# Nanobody substitutions at the surface of a DUF433 domain-containing protein

Target, a DUF433 domain-containing protein from Cyanophyceae (possibly one domain of it): MTLDNYFEFLAPNDIRIKGHRIGIETILHEYLFKAKTAEEIAQTYKTLTLEQIYATILYYLQNQESVNQYIENWLNWSHEQ

Starting nanobody (VHH): EVQLVESGGGQVETGGSLRLSCQASGSISSFDVMAWFRQRPGKEREFVATIIISSGVTTYGSSVKGRFTISRDNAKSTVYLQMNSLKPEDTAVYYCYALRPGSLSWGQGTQVTVSS

Computed backbone of the complex, before any changes:
Amino acid sequence: MTLDNYFEFLAPNDIRIKGHRIGIETILHEYLFKAKTAEEIAQTYKTLTLEQIYATILYYLQNQESVNQYIENWLNWSHEQ
Amino acid sequence: EVQLVESGGGQVETGGSLRLSCQASGSISSFDVMAWFRQRPGKEREFVATIIISSGVTTYGSSVKGRFTISRDNAKSTVYLQMNSLKPEDTAVYYCYALRPGSLSWGQGTQVTVSS
């Protein structure tokens, strides 16, 4: 299974769930920082499937260094706004 | 809160096998995913294998697929990495990792050395 097929890589700082405007940073923030379960995230973002949410979590694990940097850059940007 | 302790590392010749264990201090059923990572000399930590605890679905890094197998024993609160057909490139410190909402845990690591 290729996880990349779940996402659209628009830019190095802009990775979205395919077919949606929702970026991986939104899902990972809910999961890692707000401690939301995949089921709770699906209730908040009703157009997303559990499969897409778990794919995002697995993508994070498989690409931890780059995704950690991605999330850090996103946090710095939002902090400056 | 949950501690992860790896064991089973050591020295082995090219083509050999090793089985790593990761013992959790509590039930592994509380985690969404458990995984193995490794850090080769002079390199960043890299993904090796994952297991989704509820379903048993596994994924592998391309360099180990077909040679390594991740598995779990819920009754023993343990995750395993069976490493077959080992190569010198597999020499690394191997880390156990556990993930649940809002919480991640790393083990201390266990050294695997594959000699030619």
């Amino acid at each position: 299974m290729t996880l990349d097929n779940y996402f659209e890589f628009l830019a190095p700082n802009d990775i979205r769930i395919k077919g949606h405007r929702i970026g991986i940073e939104t899902i990972l923030h809910e999961y890692l920082f707000k401690a939301k379960t995949a089921e709770e995230i699906a209730q908040t973002y009703k157009t997303l499937t559990l499969e897409q949410i778990y794919a995002t979590i697995l993508y994070y694990l498989q690409n931890q260094e780059s995704v950690n940097q991605y999330i850090e850059n996103w946090l710095n940007w939002s902090h400056e706004q | 809160e949950v501690q992860l302790v790896e064991s089973g590392g050591g020295q082995v010749e090219t083509g050999g096998s090793l089985r790593l264990s990761c013992q959790a201090s509590g039930s592994i059923s509380s985690f969404d995913v458990m995984a193995w990572f490794r850090q080769r000399p002079g390199k960043e930590r890299e993904f090796v294998a994952t297991i989704i605890i509820s379903s048993g679905v596994t994924t592998y890094g391309s360099s180990v697929k077909g040679r390594f197998t991740i598995s779990r024993d819920n009754a023993k609160s343990t995750v395993y990495l069976q490493m077959n057909s080992l190569k010198p490139e597999d020499t690394a410190v191997y880390y156990c990792y556990a993930l649940r909402p809002g919480s991640l845990s790393w083990g201390q690591g266990t050294q695997v050395t594959v000699s030619s």

The site on the target is mostly helical. It combines nonpolar and aromatic side chains, including Y31, L58, Y60 and L61, with polar Q62, Q64 and E65 and a loop formed by A35, K36 and T37. The nanobody meets it with all three complementarity-determining regions (CDRs) and part of its framework. Residues are numbered sequentially along each chain, without an antibody numbering scheme.

None of these nanobodies has been made or assayed, and all structures and effects on binding are computed. Each trial makes one substitution in the current lead, initially the starting nanobody, and is compared with it.

## CDR3 against the target's helices and loop

Trial 1 introduces Y97→W in CDR3, and the variant comes out far behind in the prediction. The binder's tyrosine lies against target L61 and Q64 and forms a hydrogen bond with Q64. With tryptophan, the complex cannot be modelled reliably, so no new contacts can be assigned. Aromatic character alone is evidently insufficient, and the position may depend on tyrosine's particular ring size and hydroxyl.

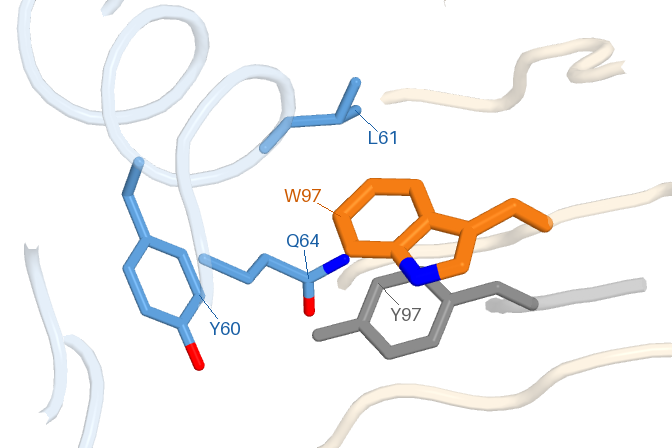
Y97→W beside target Y60, L61 and Q64, with the old side chain in gray, the new one in orange and target residues in blue. Each close-up shows one of several predicted models, with close polar atoms joined by dashes; some don't hold up in repeat predictions, and the text doesn't count them.

In trial 2, L99→Y is predicted to be strongly deleterious. The binder's L99 sits among target Y31, Y60 and L61, a hydrophobic setting well suited to leucine. The tyrosine variant has no dependable placement on the target. A plausible reading is that the site is matched to leucine's branched shape, which a flat ring does not reproduce.

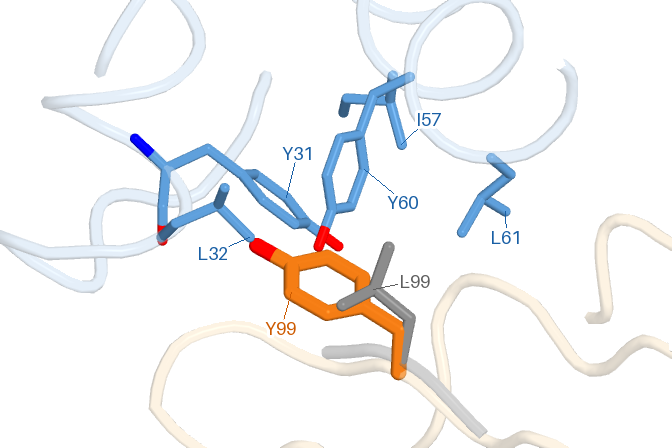
L99→Y, overlaid on the earlier design's pose, with target Y31, L32, I57, Y60 and L61.

Trial 3 tests Y97→D, which gives a much poorer predicted binder. Aspartate can accept hydrogen bonds, but it is short and charged and offers no ring to cover target L61. It probably cannot replace tyrosine's contacts with L61 and Q64, although the modelled complex is too uncertain to show this.

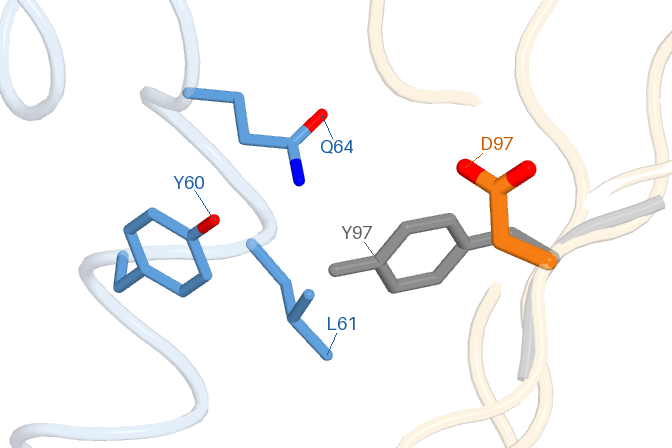
Y97→D, superimposed on the earlier design's pose, with target Y60, L61 and Q64.

The substitution in trial 4, P101→D, is computed to be highly unfavorable. The binder's proline rests against target Y31 and the loop residues A35, K36 and T37. Aspartate might in principle pair with K36, yet no credible binding mode emerges. Proline both presents a compact ring and restricts the backbone, and the loss of either feature could be responsible.

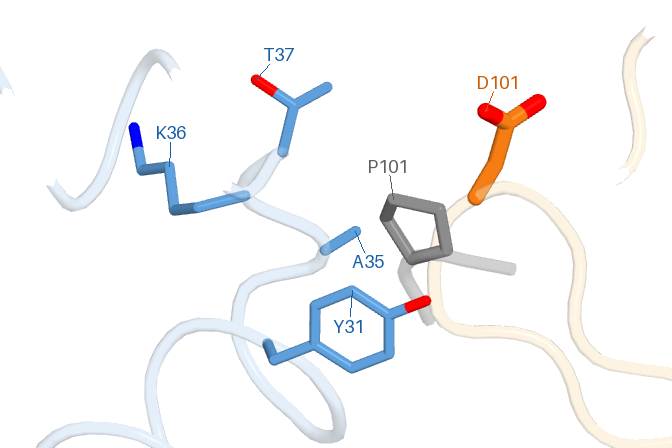
P101→D, placed on the earlier design's pose, with target Y31, A35, K36 and T37.

Trial 5, R100→Q, is predicted to destabilize the complex severely. The binder's arginine only grazes target Y31, yet with glutamine the position of the nanobody becomes uncertain. So marginal a contact does not explain the result. R100 may help shape CDR3 between L99 and P101, or its charge may matter.

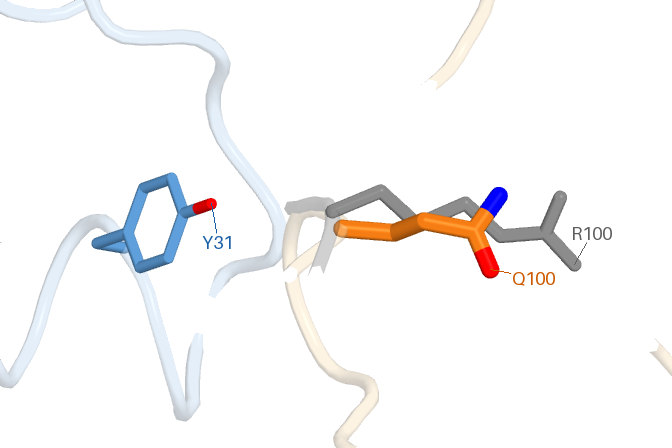
R100→Q next to target Y31.

With L99→F in trial 6, the design falls far behind in the prediction. Phenylalanine keeps the position hydrophobic, but leucine's contacts with target Y31, Y60 and L61 give way to an unresolved interface. Because phenylalanine lacks a hydroxyl, the similar result with tyrosine is unlikely to reflect polarity alone. Shape is the more probable constraint.

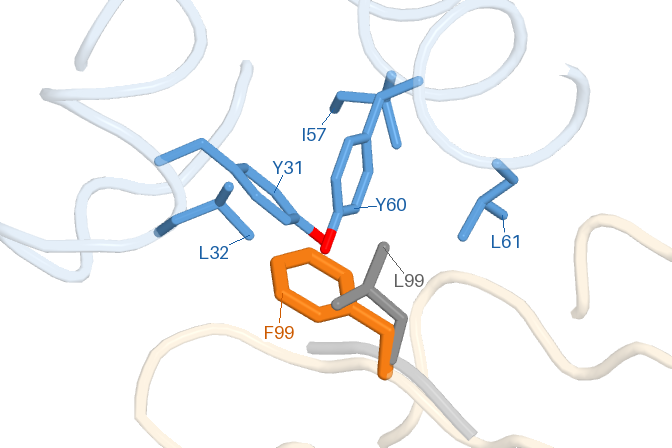
L99→F, overlaid on the earlier design's pose, with target Y31, L32, I57, Y60 and L61.

Trial 7 makes L99→P, and the predicted binder is far poorer. Again no reliable complex is obtained. Proline lacks leucine's reach toward target Y31, Y60 and L61, and it also removes a backbone NH and could distort CDR3. Both larger and smaller replacements thus appear to miss the fit that leucine provides.

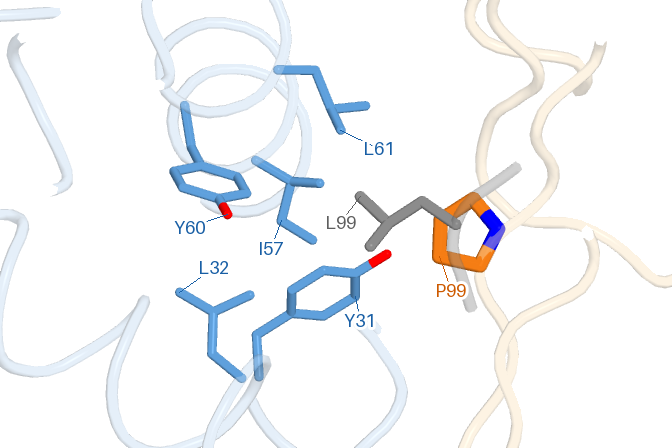
L99→P among target Y31, L32, I57, Y60 and L61.

In trial 8, G102→A is computed to be unfavorable, though less so than the preceding substitutions. The binder's G102 forms a backbone-to-backbone hydrogen bond with target Y31, whereas the alanine variant cannot be placed with confidence. Alanine has the same backbone groups, so its methyl may crowd the contact or disfavor a conformation accessible to glycine. The starting nanobody remains the current lead.

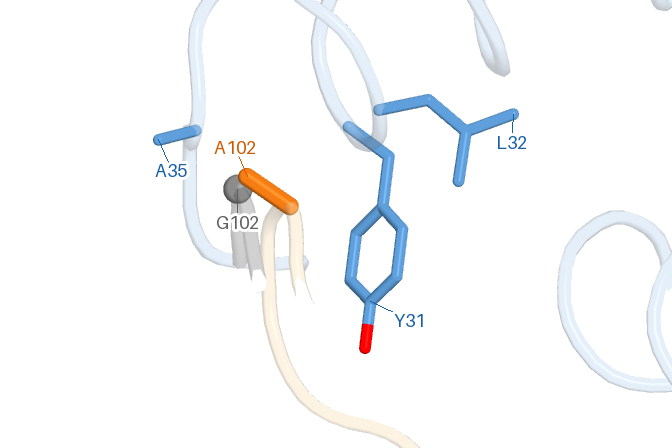
G102→A near target Y31, L32 and A35.

## CDR1 and the target's leucines

Trial 9 introduces V33→I in CDR1, and the variant comes out ahead in the prediction. The binder's valine contacts target L58 and L61, and isoleucine keeps the same partners. It retains the β-branched, nonpolar character while adding one carbon, which probably fills the space against the two leucines more completely. V33→I is carried forward, and this variant becomes the current lead.

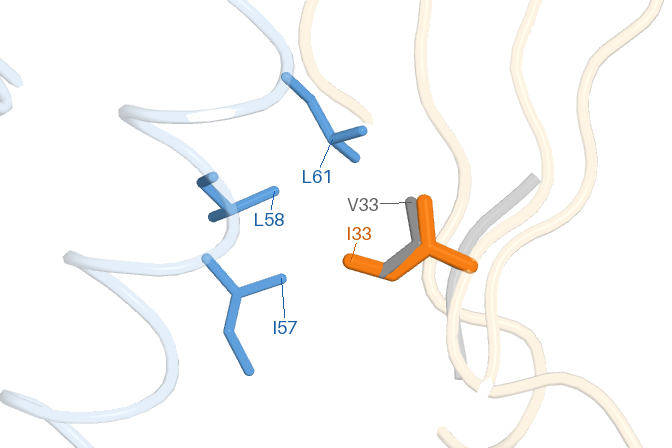
V33→I facing target I57, L58 and L61.

## CDR2 near target Q62, and the length of CDR3

In trial 10, the CDR2 substitution T59→S is predicted to be deleterious. The binder's T59, hydrogen-bonded to target Q62 in the starting model, touches it only lightly in the current lead. Serine does form a hydrogen bond with Q62, so the contacts do not account for the decline. Threonine's combination of a hydroxyl and a methyl may suit the local structure better. A new hydrogen bond in a model does not guarantee a gain.

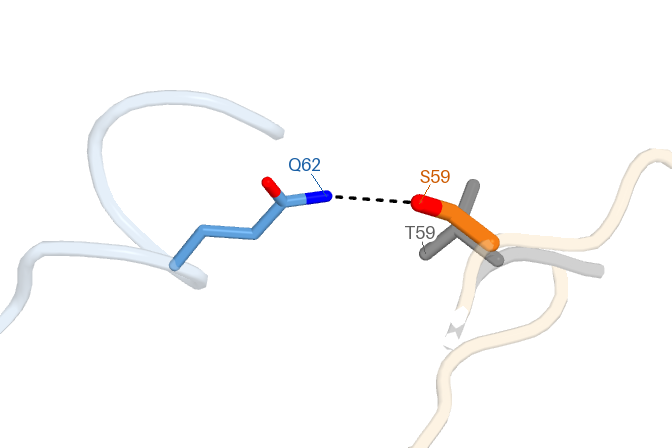
T59→S beside target Q62.

Trial 11 places S103→R in CDR3, a change predicted to be neutral. Neither serine nor arginine makes a persistent contact with the target. The longer, positively charged side chain is probably accommodated in solvent, where it has little influence on the interface. The current lead keeps S103.

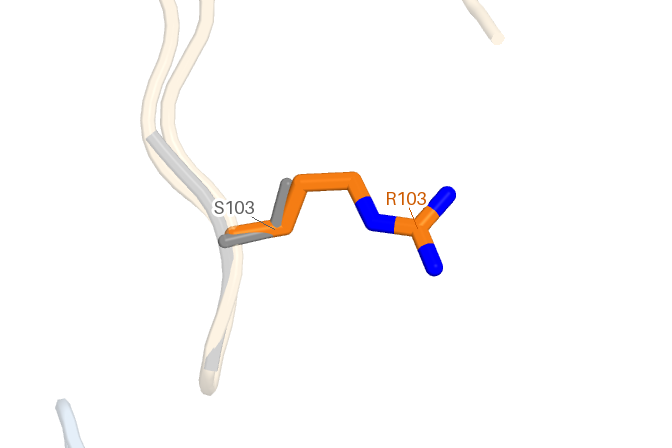
S103→R, with no target residue near enough to be drawn.

For trial 12, T59→I is computed to be strongly unfavorable. Threonine's light contact with target Q62 is replaced by a complex too poorly defined to interpret. Isoleucine preserves the β-branch but is larger and has no hydroxyl to offer the glutamine. Taken with the serine variant, this suggests that the position favors both threonine's shape and its polarity.

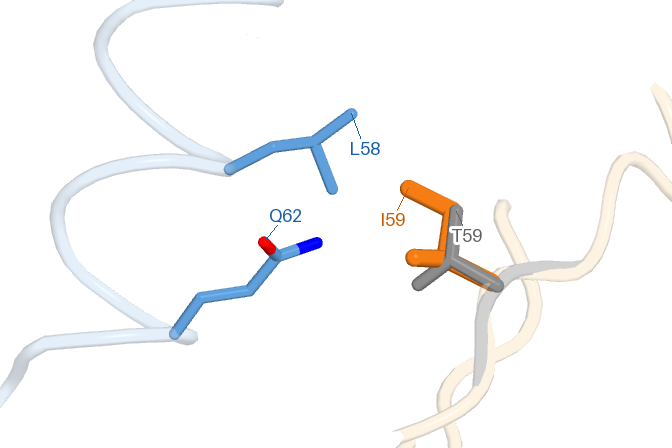
T59→I, superimposed on the earlier design's pose, with target L58 and Q62.

Trial 13 examines Y97→R, which is predicted to destabilize the complex greatly. In the current lead, the binder's tyrosine contacts target L61 and hydrogen-bonds to Q64. Arginine can donate hydrogen bonds, but it is flexible and charged, and the variant has no well-defined binding mode. The results for tryptophan, aspartate and arginine are all consistent with a need for tyrosine's specific geometry.

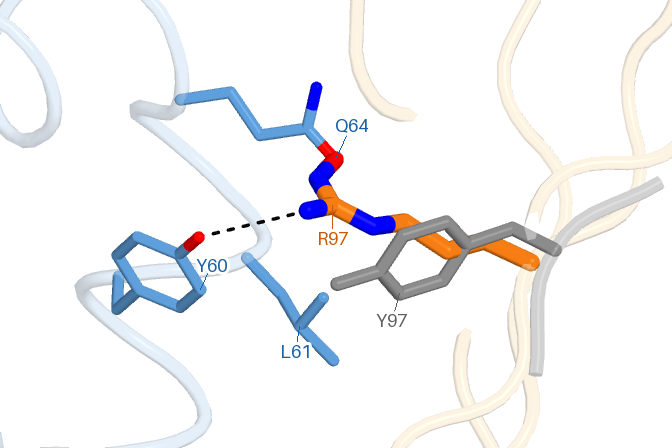
Y97→R beside target Y60, L61 and Q64.

P101→I, in trial 14, leaves the design far behind in the prediction. Proline's contacts with target Y31, A35, K36 and T37 have no trustworthy counterpart in the variant. Since isoleucine is nonpolar, the earlier result with aspartate cannot readily be attributed to charge alone. Both substitutions remove the ring that constrains this part of CDR3.

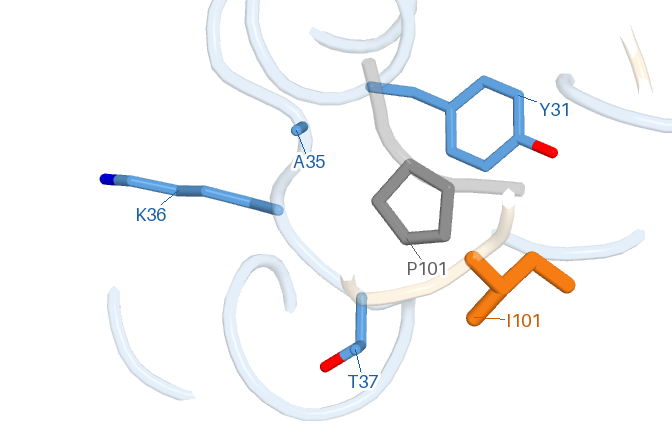
P101→I near target Y31, A35, K36 and T37.

In trial 15, L104→S is predicted to be beneficial. The binder's leucine only brushes target Y60, and serine makes no lasting contact, so the gain is not explained by a new interaction. A small polar residue may be better suited to a position that buries little against the target, or may let CDR3 settle more favorably. L104→S is carried forward with V33→I in the current lead.

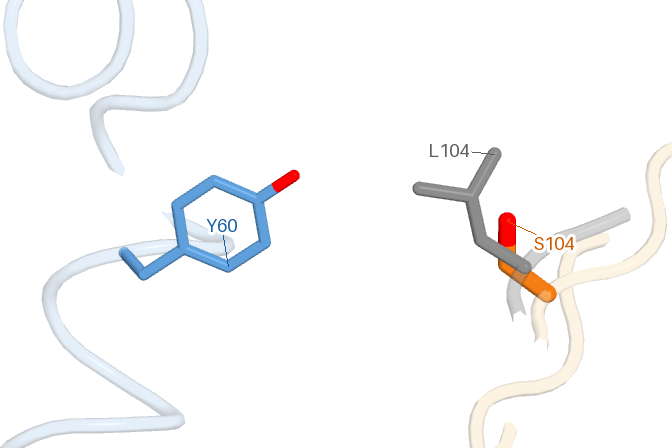
L104→S next to target Y60.

Trial 16 tests P101→F and yields a much poorer predicted binder. Proline again lies against target Y31, A35, K36 and T37 in the current lead. Phenylalanine could in principle stack with Y31, but its complex remains unresolved. Acidic, aliphatic and aromatic replacements all lose heavily, which points to proline's compact shape or backbone restraint as the important feature.

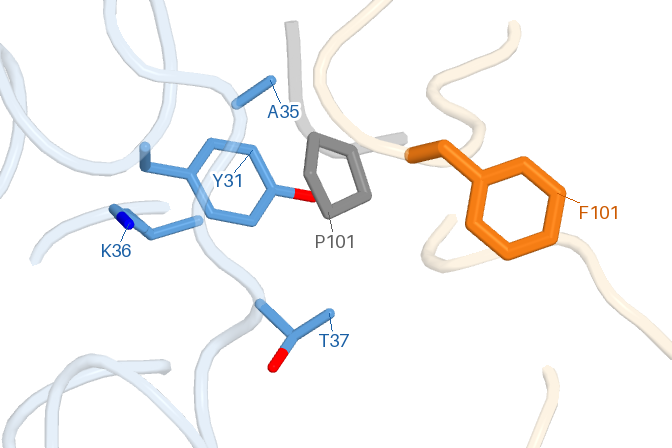
P101→F, overlaid on the earlier design's pose, with target Y31, A35, K36 and T37.

## The complete interface

The best design is that of trial 15, V33→I/L104→S. It is a far better predicted binder than the starting nanobody, and its interface is modelled with confidence.

Final nanobody: EVQLVESGGGQVETGGSLRLSCQASGSISSFDIMAWFRQRPGKEREFVATIIISSGVTTYGSSVKGRFTISRDNAKSTVYLQMNSLKPEDTAVYYCYALRPGSSSWGQGTQVTVSS

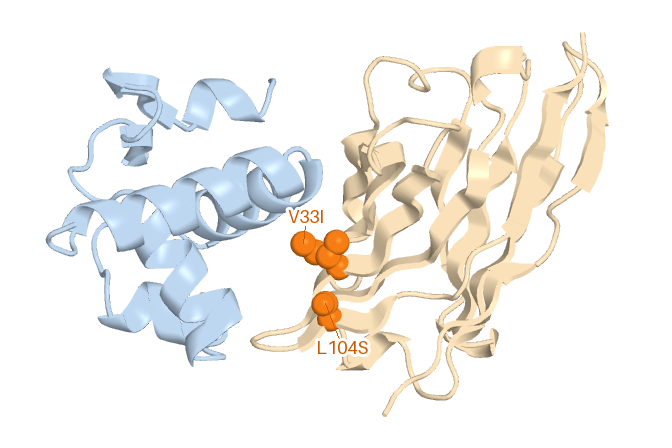
The whole final complex, with the target in pale blue, the binder in pale orange and the side chains that differ from the start as orange spheres.

In the final model, target L61 is covered by binder I33, Y97 and L99, and target L58 by binder I33 and T50. Target Y31 contacts binder L99 and P101 and forms hydrogen bonds with D32 and the backbone of G102. Binder T59 hydrogen-bonds to target Q62, while the earlier hydrogen bond from Y97 to target Q64 is no longer seen. In the framework, F37 meets target Q64, F47 meets Q62, and E44 lies close to the like-charged E65. Binder D32, F37, E44, F47 and T50 were not varied, so their individual contributions are unknown.

The predictions favor a binder that fits closely around target Y31, L58 and L61. This means isoleucine at binder position 33, tyrosine at 97 and leucine at 99, with proline at 101 against the target loop and glycine at 102 for the backbone hydrogen bond. They also favor threonine at 59 beside target Q62, and arginine over glutamine at 100 despite its marginal contact. At the periphery, serine is preferred to leucine at 104, and position 103 accepts serine or arginine.

The changes to avoid, according to the same predictions, are tryptophan or a charged residue at 97, an aromatic ring or proline at 99, loss of the proline at 101, even a methyl at 102, and serine or isoleucine at 59. This target appears to reward side chains that match its shape, with little tolerance for substitutions in the central stretch of CDR3.